A binder at this site has to cover a mostly helical surface where acidic and basic side chains lie close together, with leucines and isoleucine among them. A charge that suits one neighbor may repel the next, and any polar group that is buried needs a partner. The target is the bacterial large ribosomal subunit protein uL29, and the binder is a nanobody, numbered sequentially along its chain.

Target sequence: MSKARDELNILRNLSDEELLRRVDELKRTLFALRSLVKIEGKGNSGQIRNAKKEIARILTIIRERQISKEKNTYKK

Starting nanobody: EVKLVESGGGLVQPGGSLRLSCAASGSTYIINDMGWYRQTPGKQRDLVADILFMGTTRYGDSVKGRFTISRDNTKNTVYLQMNSLKPEDTAVYYCYGRKIGSDAYWGQGTQVTVSS

This is the structural model for those sequences.
């Protein structure tokens, strides 16, 4: 059953290696979006903002996993 | 509103091949993620493969080396070449697409059946 939060579940199902590859890809996409800016309007500004936000979200997931590993070590 | 149109599913014998396609329309933003998940009854959808706008790919462990994903950005179309098919690959295959930072858009699914 599809839910409004499927986006978050997709990212959280990625391994750390996959998340880091996605960050690298997003940085390249971000550079491409910025380089094509001869746009008077806001056509790419939303995509640029979304790319920055997704990078930050990915890094947060990686940090959460590091904290969880510390707790799992403690728990064992 | 993104619309996804899937094609290419069907019945095939073990060891055979199929090629799936999925075309996206209706978006002025790039559709950064395009790919396929599959689902068998009673289980969650599992990643088969996806490909990002700049070409970064990932594959589910069970399909690595047998399936190949590609995309044509001029047509907003993703392709999945499925080789060396096994009965375990039997599932409904769902195309998906996703703009950066947004929810996924899903196709209606196409049945792939691998049986003698």
């Amino acid at each position: 059953m599809s839910k409004a939060r499927d986006e978050l579940n997709i990212l959280r199902n990625l391994s750390d290696e996959e998340l880091l590859r996605r960050v690298d890809e997003l940085k390249r996409t971000l550079f491409a979006l910025r380089s094509l800016v001869k746009i008077e309007g806001k056509g790419n500004s939303g995509q640029i903002r979304n790319a920055k936000k997704e990078i930050a979200r990915i890094l947060t997931i990686i940090r959460e996993r590091q904290i969880s590993k510390e707790k799992n070590t403690y728990k064992k | 509103e993104v619309k996804l149109v899937e094609s290419g599913g069907g019945l095939v014998q073990p060891g055979g091949s199929l090629r799936l396609s999925c075309a996206a329309s209706g978006s002025t933003y790039i559709i950064n993620d395009m790919g396929w998940y599959r689902q068998t009854p009673g289980k969650q959808r599992d990643l088969v493969a996806d490909i990002l706008f700049m070409g970064t790919t990932r594959y589910g462990d069970s399909v690595k080396g047998r399936f190949t994903i590609s995309r044509d950005n001029t047509k907003n179309t993703v392709y999945l070449q499925m080789n060396s098919l096994k009965p375990e690959d039997t599932a409904v295959y769902y195309c998906y697409g996703r703009k950066i930072g947004s929810d996924a858009y899903w196709g209606q699914g196409t049945q792939v059946t691998v049986s003698s």

All structures here are computed, as is every verdict on whether a swap helps, hurts or leaves binding alone; nothing is measured.

At the start, the nanobody's CDR1 meets target Q47 through Y29 and I30, and its D33 forms a salt bridge with target R22. CDR2 gathers around target E25. In CDR3, I100 rests against target L26, N50, A51 and E54. Swaps always refer to the nanobody, and each design is made from the current lead and compared with it.

## Positions 32 and 101

What do N32Y in CDR1 and G101M in CDR3 do to the starting design? The modelled interface improves. N32 only grazes the target, whereas Y32 lies against target E25, L26 and T29, hydrogen bonding to T29 and the L26 backbone. M101 keeps glycine's backbone hydrogen bond to target E54 and adds packing against E7, N50, K53 and E54.

Both larger side chains seem to fill unused space, outweighing the loss of I100's backbone hydrogen bond to target N50, though their shares cannot be separated. This design becomes the current lead.

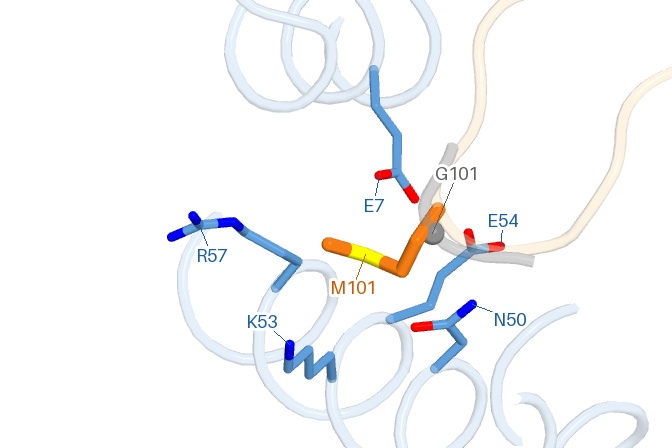
G101M beside target E7, N50, K53 and E54, with the old side chain gray, the new one orange and target residues blue. Only one of the repeated predictions is pictured each time, with dashes for its possible hydrogen bonds; a bond that most other predictions lack is treated as absent in the text.

## Serines in two loops

How does the lead respond to Y29S with M101S? The pair is predicted to weaken binding. Y29 covers target G46 and Q47, but serine reaches only Q47. S101 retains only target N50 and loses the backbone bond to E54, while nearby I100 slips off target L26. Serine is probably too short to cover these patches, and neither swap is kept.

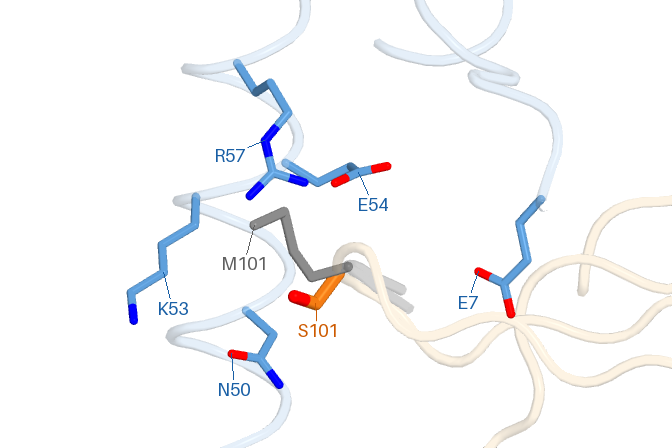
M101S with target E7, N50, K53 and E54.

## Positions 29 and 58

What if Y29S comes with R58K in CDR2? The modelled interface deteriorates. Lysine looks locally favorable: it still lies against target L14 and E18, gains a salt bridge to E18 and no longer sits close to the positive R22. The nanobody's G55 and T56 also gain contacts with target E25. However, S29 again gives up target G46, and I100 again leaves L26. The recurring losses cast suspicion on Y29S, and the lead stands.

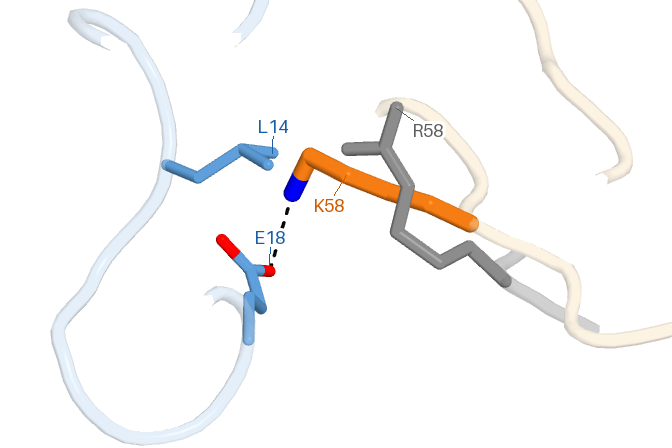
R58K with target L14 and E18.

## Swaps across the CDRs

Where do Y29S, L52G, M54F and R98K take the design? They are predicted to weaken binding greatly. No reliable pose emerges, so only the old contacts can guide an explanation. Glycine removes the side chain with which L52 presses on target R22 and E25, and a rigid ring replaces the flexible M54 along target E25, R28 and T29. Lysine keeps R98's charge but may not reproduce its salt bridges to target E7 and E54.

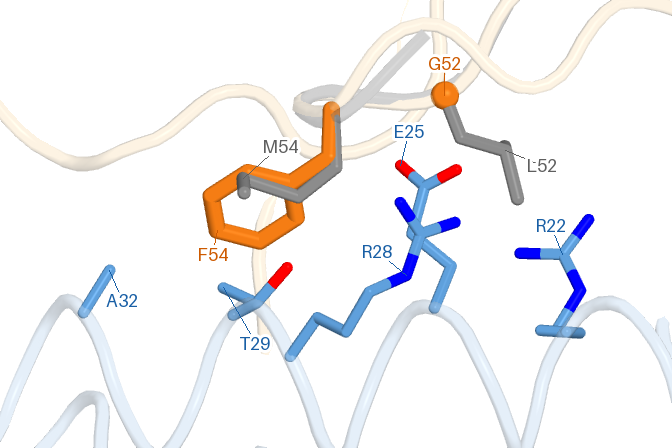
M54F and L52G laid onto the earlier pose, near target R22, E25, R28 and T29.

## Charges in CDR3

What follows from Y29I, R98S, D103L and Y105V? This set is predicted to be very harmful, and the model cannot place the binder with confidence. Serine cannot make R98's salt bridges to target E7 and E54, and isoleucine replaces the ring over G46 and Q47. Leucine would spare D103's unfavorable approach to target D6, while Y105 has no steady contact to lose. No single cause is isolated.

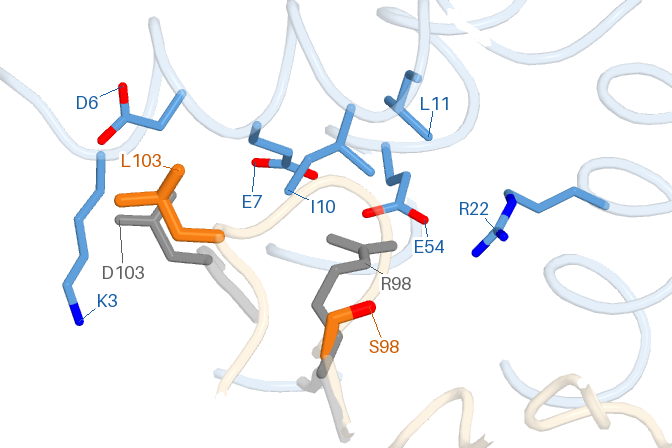
R98S and D103L laid onto the earlier pose, near target K3, D6, E7 and E54.

## Neighboring pairs

How do T28F, Y29N, L52N and F53Y fare together? The modelled interface deteriorates sharply, with no dependable pose. T28 only brushes target Q47, and F53 binds target E25 through its backbone, which tyrosine could also do. The likelier costs are the asparagines, which replace packing side chains at 29 and 52 with smaller, polar ones.

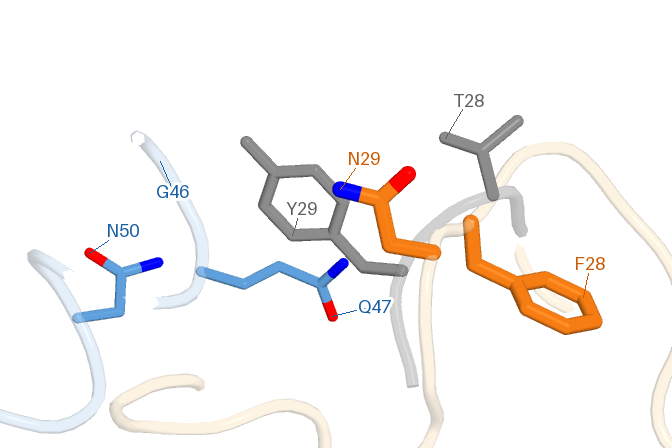
Y29N and T28F laid onto the earlier pose, near target G46, Q47 and N50.

## Isoleucine and alanine

What is the effect of Y29I with L52A? Predicted binding falls steeply, and the binder finds no convincing position. Both replacements are nonpolar, but branched isoleucine lacks tyrosine's flat face for target G46 and Q47, and alanine lacks leucine's reach toward R22 and E25. Shape seems to matter at one or both positions.

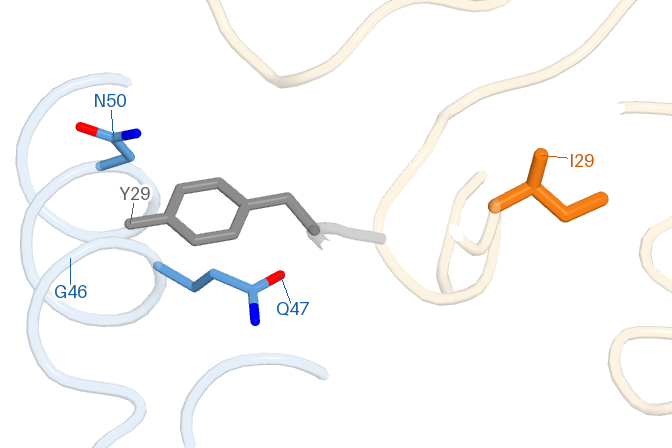
Y29I laid onto the earlier pose, near target G46, Q47 and N50.

## Arginines in CDR2

What happens with F53R and T56R? A large loss of binding is predicted, without a trustworthy pose. Both positions hydrogen bond to target E25, so positive charge might seem welcome. But T56R removes a short side chain that already bonds to E25, and target R21 and R28 lie nearby. Crowding or repulsion is plausible, though neither arginine can be singled out.

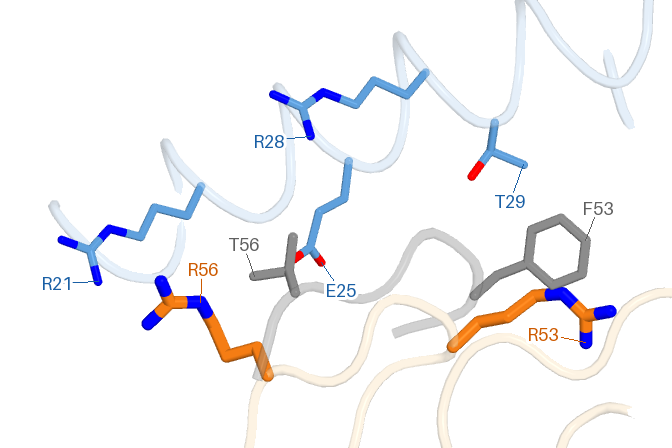
T56R and F53R with target R21, E25, R28 and T29.

## Positions 30, 55, 57 and 103

How does the lead take I30L, G55K, T57F and D103R? The modelled interface becomes far worse, and its geometry is unresolved. I30 and T57 use their backbones to bond to target Q47 and R21, G55 scarcely meets E25, and D103 lies by target K3 and D6. These contacts do not explain the result, although replacing glycine could strain CDR2.

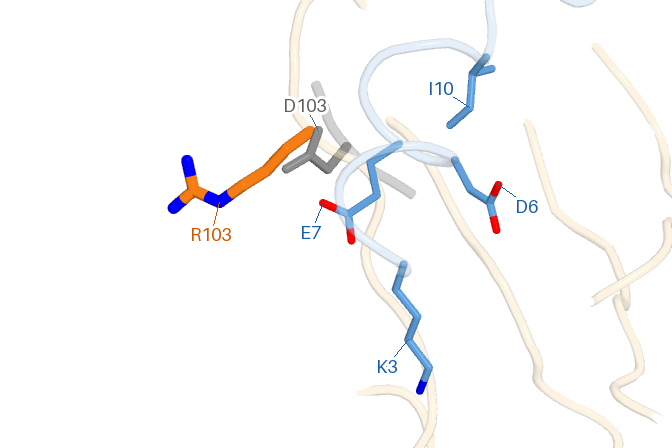
D103R with target K3, D6, E7 and I10.

## Isoleucine and glycine

What does Y29I do alongside L52G? The combination is predicted to be severely harmful, again with no settled pose. As with alanine, position 52 loses its packing on target R22 and E25. Since Y29I is present in both designs, the blame cannot be assigned to position 52 alone.

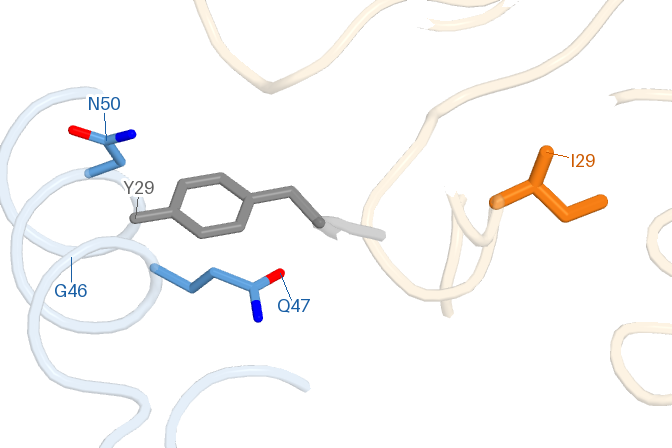
Y29I laid onto the earlier pose, beside target G46, Q47 and N50.

## Swaps in CDR1 and CDR2

What comes of I30S, Y32N, T57D and R58Y? They are predicted to weaken binding drastically, leaving the placement uncertain. Returning to asparagine at 32 removes the ring that lies on target E25, L26 and T29. Yet the starting design docks with N32, so other swaps probably contribute. Aspartate at 57, for example, adds negative charge to a loop facing target E18 and E25.

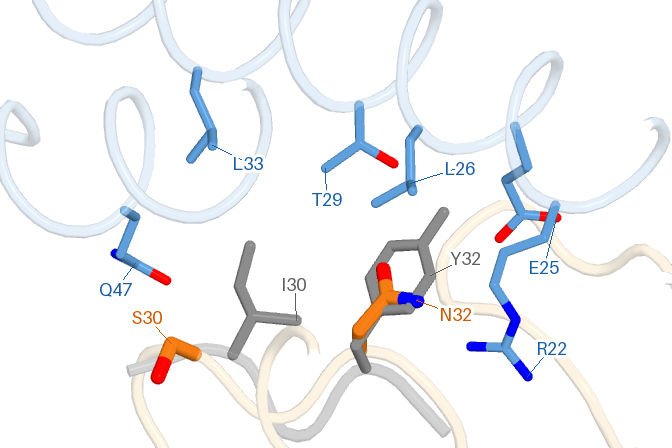
Y32N and I30S laid onto the earlier pose, near target E25, L26, T29 and Q47.

## Positions 52, 53, 57 and 100

How do L52I, F53K, T57N and I100V compare with the lead? The modelled interface deteriorates badly, and no pose is credible. Valine shortens the side chain nestled among target L26, N50, A51 and E54, and isoleucine moves the branch point of the one against R22 and E25. These small changes might spoil a close fit, but the swaps at 53 and 57, whose backbones bond to the target, could also matter.

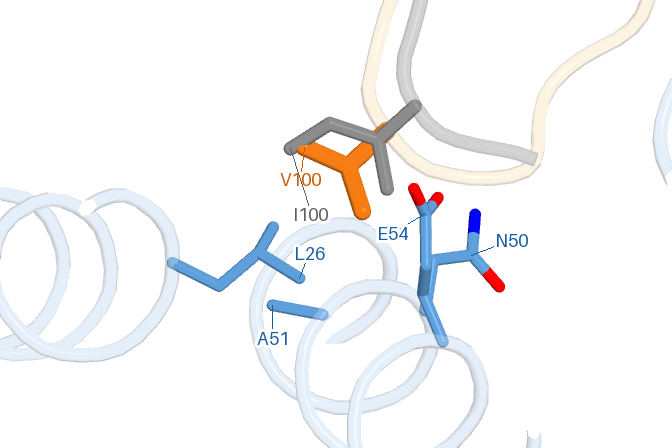
I100V with target L26, N50, A51 and E54.

## Aromatics at 53 and 54

What results from Y29S, F53Y, M54F and R98K? The prediction is much weaker binding, with no reliable docking. Earlier designs keep a pose despite Y29S, so it is unlikely to act alone. M54F and R98K recur from another poorly placed design, which suggests that a ring along target E25, R28 and T29, or lysine by E7 and E54, fits badly.

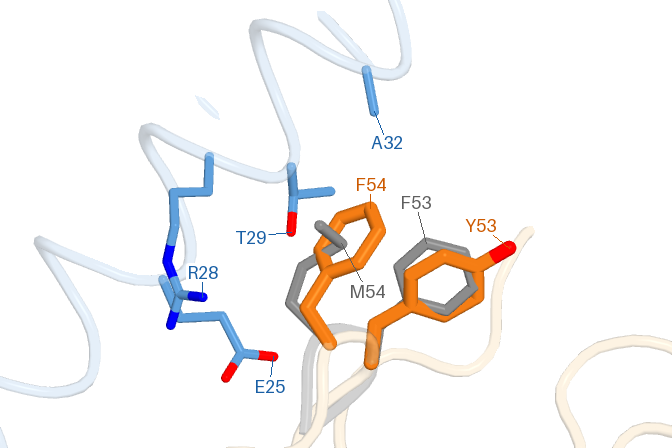
M54F and F53Y laid onto the earlier pose, near target E25, R28 and T29.

## Swaps in CDR2 and CDR3

What do F53R, M54P, K99Y and D103A bring? They are predicted to strengthen binding, and the pose shifts. Where F53 offers target E25 a backbone hydrogen bond, R53 forms a salt bridge with it and bonds through its backbone to R22. P54 gives up methionine's backbone bond to E25 and its packing on R28 and T29, settling against target R21, R22 and E25. A103 only skims target E7 and removes the negative charge near D6. Position 99 has no steady contact before or after.

The nanobody's L52 moves from target R22 and E25 to I10 and L14, a more natural setting for leucine. Y32 gains target R22 but loses its bond to the L26 backbone. F53R also appears in the much poorer design with T56R, so its value seems to depend on its neighbors. All these swaps pass together into the current lead.

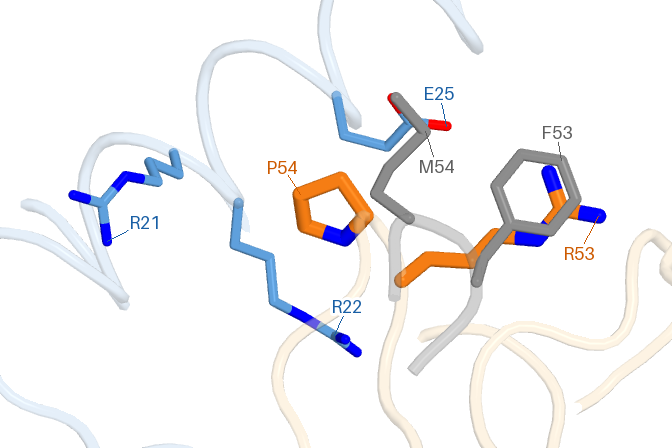
M54P and F53R with target R21, R22 and E25, the old binder laid onto the new pose.

## Positions 32 and 52

How does this lead handle Y32H and L52Q? The pair is predicted to be highly harmful, and no clear pose remains. Histidine is shorter than tyrosine and may miss its hydrogen bonds to target T29 and the E25 backbone. Glutamine would put a polar amide against target I10 and L14, whose side chains cannot hydrogen bond.

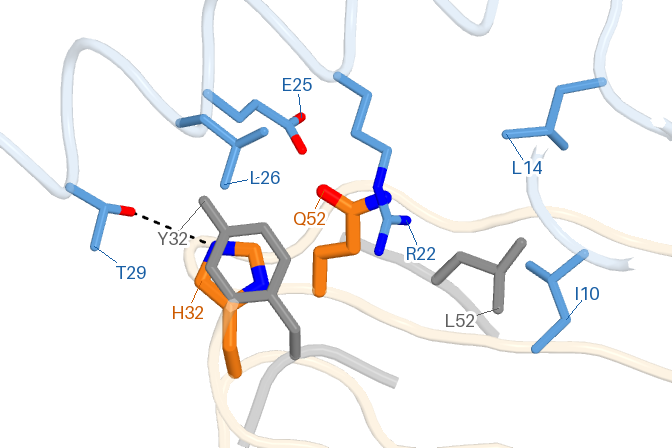
Y32H and L52Q with target I10, L14, R22, E25, L26 and T29.

## Positions 29, 30, 58 and 102

What about Y29F, I30D, R58Y and S102T? The modelled interface deteriorates greatly, with the binder's position in doubt. Phenylalanine keeps the ring that faces target G46 and Q47, and S102 has no steady contact. Charging position 30, whose backbone bonds to target Q47, or placing a ring where R58 meets target I10 may cost more, but the contacts cannot settle this.

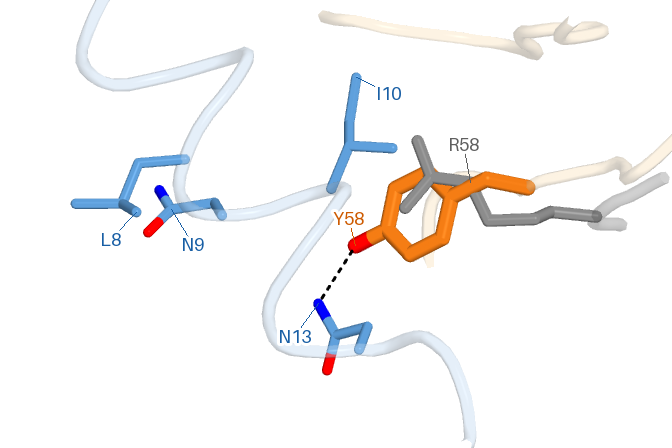
R58Y with target L8, N9, I10 and N13.

## What the target asks for

The best design overall carries N32Y, F53R, M54P, K99Y, G101M and D103A. Its modelled interface is far better than the starting one, though predicted with only moderate confidence.

Final nanobody: EVKLVESGGGLVQPGGSLRLSCAASGSTYIIYDMGWYRQTPGKQRDLVADILRPGTTRYGDSVKGRFTISRDNTKNTVYLQMNSLKPEDTAVYYCYGRYIMSAAYWGQGTQVTVSS

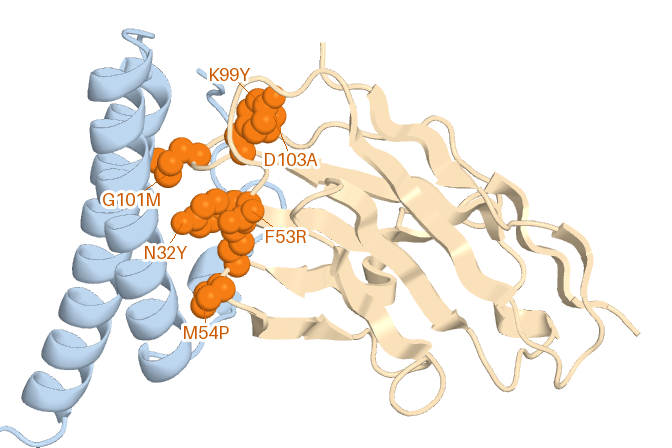
The final complex, with the target pale blue, the binder pale orange and side chains that differ from the start as orange spheres.

The predictions favor broad packing supported by well-placed polar bonds. In CDR1, that means tyrosine at 29 over target G46 and Q47, tyrosine at 32 across R22, E25, L26 and T29, and aspartate at 33 paired with R22. In CDR2, they favor leucine at 52 against target I10 and L14, and arginine at 53 paired with E25, alongside proline at 54. In CDR3, I100 and M101 lay nonpolar side chains along the target helix bearing N50 and E54. The nanobody's R58 and R98 also rest on target I10, and its Y37, Y96 and W106 cover target L8.

The predictions disfavor designs that shrink the side chains at 29, 32, 52, 100 or 101, make 52 polar, put a ring at 54 or 58, or place arginines at both 53 and 56. Because every swap comes with others, these preferences are better supported for combinations than for any single residue.